The target is an archaeal radical SAM protein, possibly a single domain of it.

Target sequence: MFIDVCFPKNNEEEFLRTAERLSIGGLCFVYGGQAMGQIVHGKMPVWSASSGAAKIPGTLFGLVPLSRNISKAGKIVYYYIPAEEKPRFHYPLKEINQVVMKDLKMHGRILGFSFASVLHGSPKDIEKIRFVAGLAEKYKVKTFFASFAASPEELRSEKEMLGAARAMRMKCGIGVPEDFLSADNKNF

Starting minibinder sequence: MTKKERKEMVREIREFLAEHRDYPDFFEFVREIAESQGLSISEIEKLSDLDIRLLVALIKVIRR

Computed backbone of the complex, before any changes:
């Protein structure tokens, strides 16, 4: 089942309608510290996550941008965003290397790749995503490709997500692993 | 995006699609995007600016 990830802005209903039209199997809604007073009512399974390691009450897991510091504790999903707007000291991938991948593997963390970043990214950003995905594969880190959509227009069907991954030569699953979303799985 | 920039990007995409035997995964990706919007692969000029930009970016990555 394709379970996507998105960042609602009081538009959960629009996300659900678009996901239904695209035959997306379920949605993880990510919230960034605001009250989660929205009533989520849909025809598909829905999960709630917090933006960041700090758990917002009522969320299942934290969604954290990949960095060199990998937490040993908490139910956390890491995801990679190219640092497209920040000048680096001409070391664009210095912080994301084999040590980070070994830490992800050692702590049983999964790593997500953002289609929204591909959709909006420069060729250089797309190459960074491909490189990090290849590095994760080399070190046997469990990975997935999902929209990480900031708006319903950034959602894509499972077929489109597969097509994008193949065109980029990425060998990752599509959508959030279902076993991670189980209440019994503590390793994420 | 300007109308001129869009026209150039569509042309670049069409030229690359003519090489579809060399890049079948890209061809299939473009077809999936078009079909999801009720379009055929011959109607890529009707795609959103966002999709057009994505396709050009992928072409540049593939060619490296």

All structures and outcomes here are computed rather than measured, with each effect judged by comparing predicted interfaces.

## Trial 1: L54F

Q: What does replacing L54F in the binder's third helix do?

A: Predicted binding is essentially unchanged. The ring keeps leucine's contacts with target F115, V118 and L119 and adds I126, but binder L58 loses target I126 and M168. Gains and losses may cancel, and L54 stays.

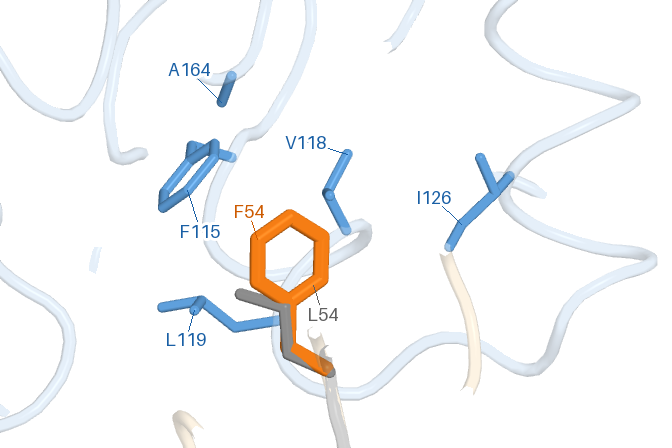
L54F beside target F115, V118, L119 and I126, with the old side chain gray, the new one orange and target residues blue. Only one of the repeated predictions is pictured each time, with dashes for its possible hydrogen bonds; the text goes by what most predictions agree on, which may be fewer bonds.

## Trial 2: V61I

Q: How does V61I, near the end of helix 3, fare?

A: Predicted binding is weaker. Valine nestles among target P123, I126, E127 and R130, while isoleucine retains only I126 and E127. Binder A57 and L58 also lose contacts, suggesting that the extra carbon unsettles a close fit.

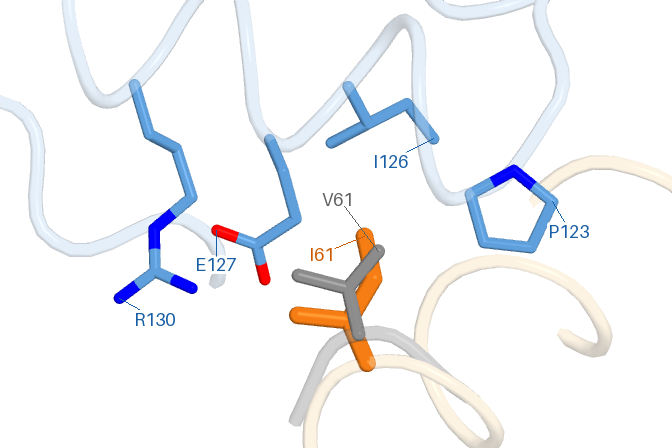
V61I with target P123, I126, E127 and R130.

## Trial 3: K60Q

Q: What happens with K60Q, one position earlier?

A: Predicted binding holds steady. Both side chains rest against target P123, so this contact does not appear to need a positive charge. The starting design remains the current lead.

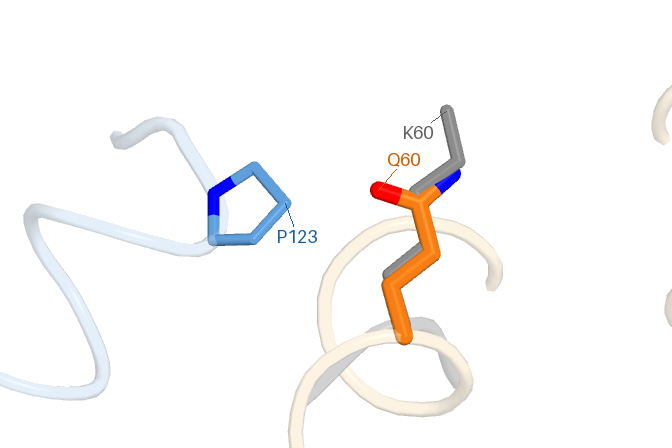
K60Q next to target P123.

## Trial 4: D25I and I33N

Q: What comes of pairing D25I and I33N in helix 2?

A: The pair underperforms in silico. Binder I25 still touches target R166, and N33 hydrogen-bonds to target E160, which isoleucine only grazed. Losing a negative charge near arginine could be costly, as could losing a hydrophobic residue within the helix, but the effects cannot be separated.

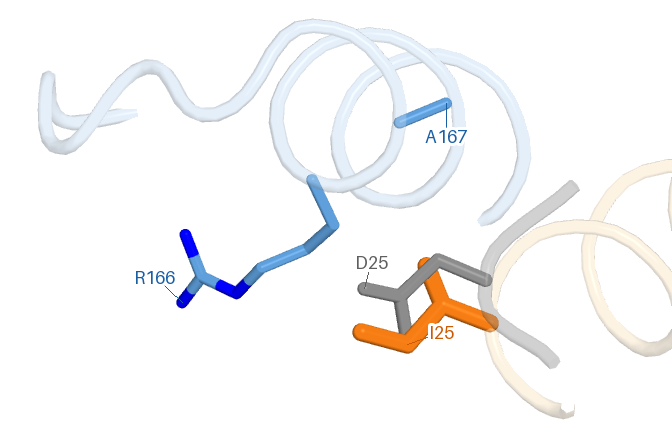
D25I near target R166 and A167.

## Trial 5: V61L

Q: How does the design respond to V61L?

A: It is expected to be a weaker binder. Leucine reaches target I126, E127 and R130 but misses P123, and binder L58 loses target M168. Both larger residues tried here give up P123, so compact valine seems the better fit.

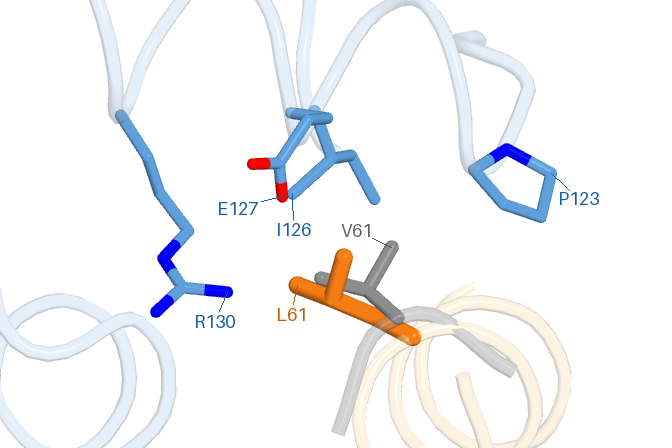
V61L with target P123, I126, E127 and R130.

## Trial 6: S36Y

Q: What is the effect of S36Y in helix 2?

A: Predicted binding is reduced. Serine hydrogen-bonds to target E160, whereas tyrosine lies against target L22 instead. The new contact apparently does not make up for leaving the acidic partner.

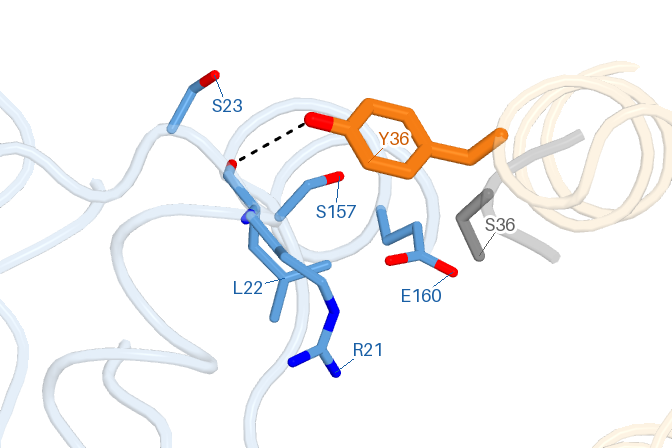
S36Y among target R21, L22, S23, S157 and E160.

## Trial 7: L50F

Q: How does L50F, early in helix 3, turn out?

A: Predicted binding is far weaker. Leucine sits against target L119 and H120, but with phenylalanine the complex cannot be modelled with confidence. The ring may be too bulky, though there are no reliable contacts to confirm this.

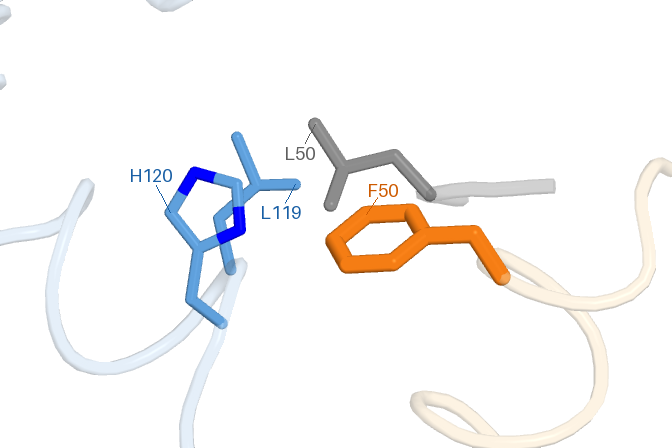
L50F beside target L119 and H120.

## Trial 8: F29Q

Q: What follows from F29Q in helix 2?

A: This design underperforms the current lead in silico. Phenylalanine covers target G163 and A164, small residues that leave room for a broad hydrophobic ring. Polar glutamine keeps only G163, and binder A57 and V61 lose target P123. The ring may help seat both helices.

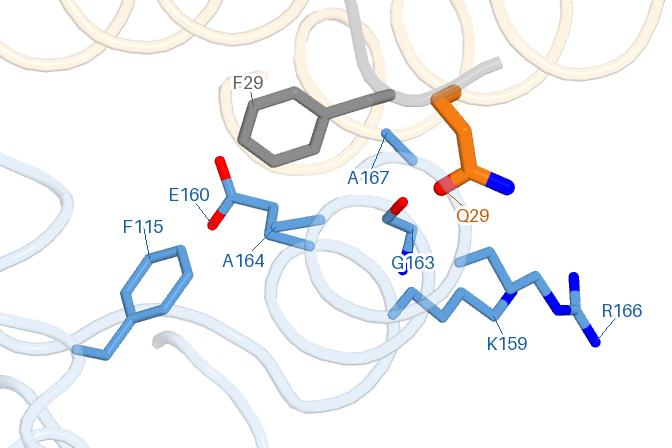
F29Q facing target G163, A164 and their neighbours.

## Trial 9: E32L

Q: What does E32L, a helical turn further along, do?

A: Predicted binding is improved, and this becomes the current lead. Glutamate touches target K159 without forming a salt bridge. Leucine keeps that contact and may better suit the lysine's hydrocarbon stem. Binder F29 also gains target A167, although it did so with K60Q to no clear benefit.

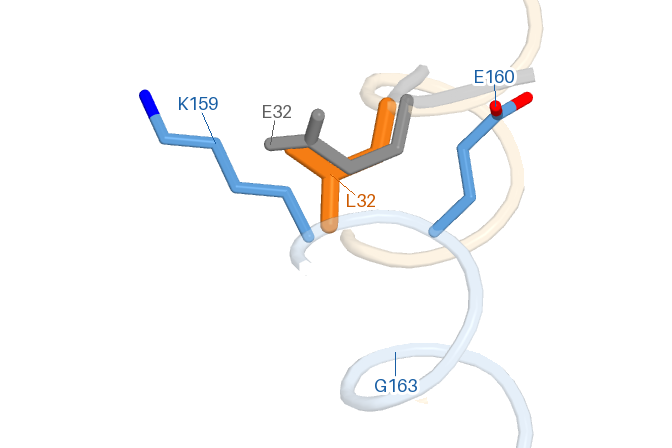
E32L near target K159, E160 and G163.

## Trial 10: P24K

Q: With L32 in place, what does P24K at the start of helix 2 bring?

A: Predicted binding is about the same. Neither proline nor lysine makes lasting contact with the target, which may explain the tolerance. P24 stays.

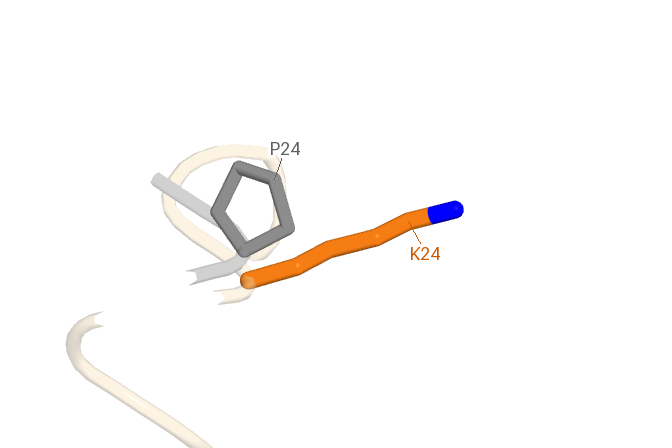
P24K, with no target residue close enough to draw.

## Trial 11: L32A and A57L

Q: How do L32A in helix 2 and A57L in helix 3 fare together?

A: Predicted binding is reduced. Binder A32 touches target K159 and E160, and L57 extends beyond target P123 to S122 and I126. However, binder F29, L58 and V61 lose target A167, I126 and E127, respectively. Crowding at 57, the smaller side chain at 32, or both could be responsible.

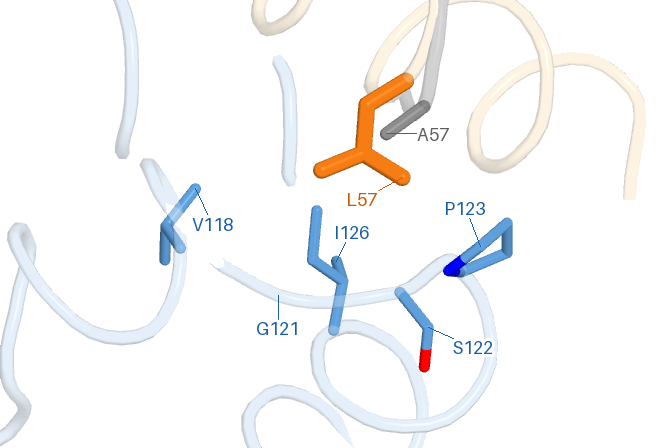
A57L with target S122, P123 and I126.

## Trial 12: R53Y

Q: What is the result of R53Y in helix 3?

A: The design is expected to be a much weaker binder. Arginine lies along target H120 and hydrogen-bonds to the backbone of L119 and G121, while tyrosine makes no lasting contact. Arginine's reach and multiple hydrogen-bond donors probably anchor this helix end.

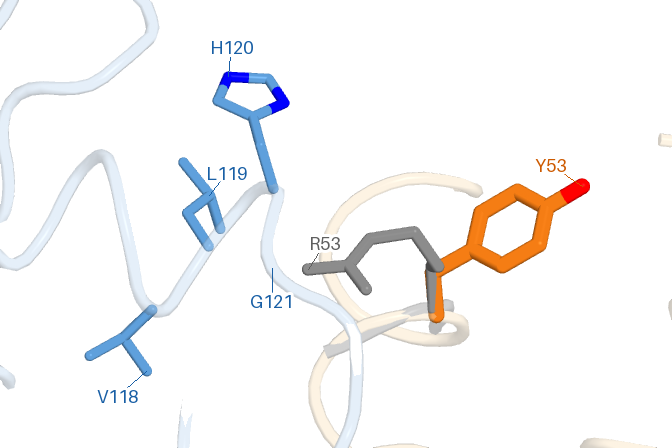
R53Y beside target V118, L119, H120 and G121.

## Trial 13: S48H

Q: What about S48H, in the loop before helix 3?

A: It outperforms the current lead in silico and takes its place, keeping L32. Neither serine nor histidine touches the target consistently, so the contacts do not explain the gain.

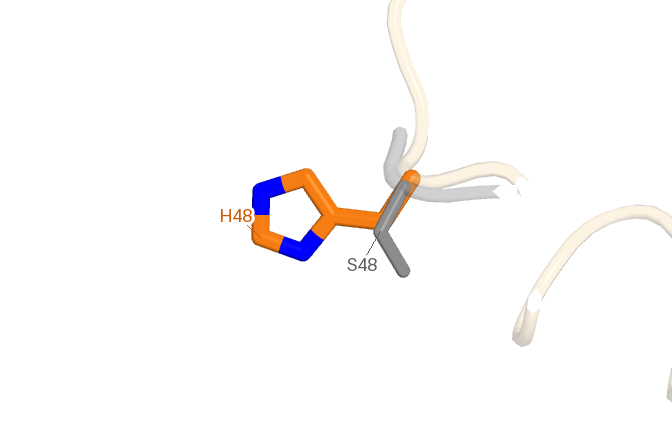
S48H, with no target residue near enough to show.

## Trial 14: D25E

Q: What does D25E in helix 2 do?

A: Predicted binding is effectively unchanged. The longer acid keeps target R166 and adds a salt bridge to R169, while binder Y23 gains hydrogen bonds to target R169 and the A167 backbone. These bonds may be too exposed to water to add much, and the replacement is not kept.

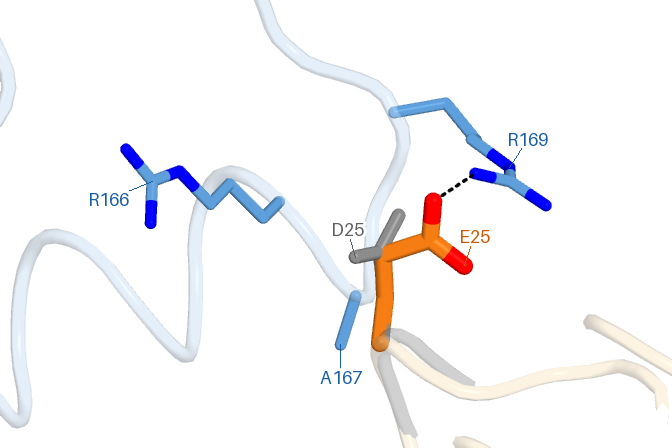
D25E with target R166, A167 and R169.

## Trial 15: D25E and S36R

Q: What happens when D25E is combined with S36R?

A: Predicted binding is stronger, and both replacements are kept. Binder E25 again pairs with target R169, and binder Y23 bonds to the target's A167 backbone. R36 trades serine's hydrogen bond for a salt bridge with target E160, despite lying near the like-charged target R156. Since D25E alone was neutral, the gain probably comes from S36R, by itself or together with E25.

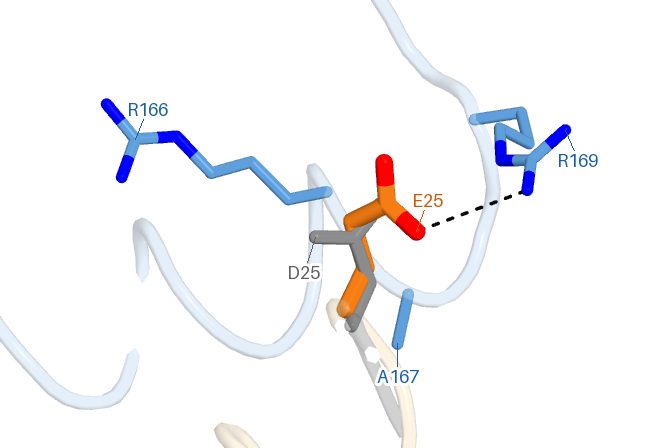
D25E, one of the paired replacements, with target R166, A167 and R169.

## The final design

The best design overall carries D25E, E32L, S36R and S48H. Its interface is modelled with confidence, and its predicted binding is far stronger than the starting design's.

Final sequence: MTKKERKEMVREIREFLAEHRDYPEFFEFVRLIAERQGLSISEIEKLHDLDIRLLVALIKVIRR

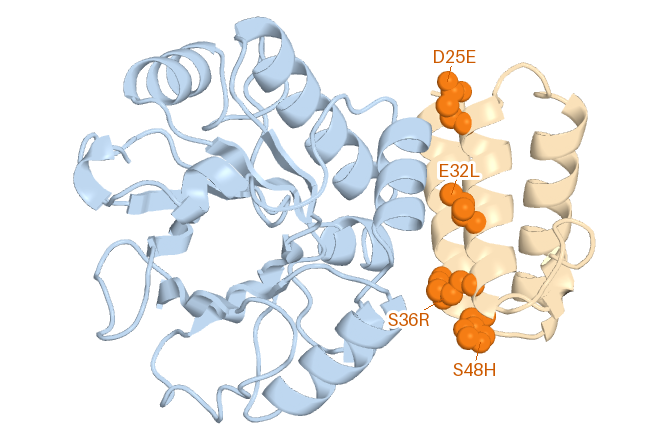
The final complex, with the target pale blue, the binder pale orange and side chains that differ from the start as orange spheres.

## What this target wants

On binder helix 3, the predictions favor leucine at 50 against target L119 and H120, arginine at 53 bonding to the nearby target backbone, and compact valine at 61 beside target P123 and I126. Hydrophobic residues at 54 and 58 fill the space between, with 54 accepting leucine or phenylalanine.

On helix 2, they favor phenylalanine at 29 over target G163 and A164, leucine at 32 along target K159, and a partner for target E160 at 36, with arginine in the best design. Position 25 accepts either acid near target R166. Histidine is favored at loop position 48 for unclear reasons, while 24 and 60 tolerate the replacements tried.

Above all, the predictions argue against phenylalanine at 50 and tyrosine at 53. They also disfavor tyrosine at 36, glutamine at 29, larger side chains at 61, and the pairs D25I with I33N and L32A with A57L.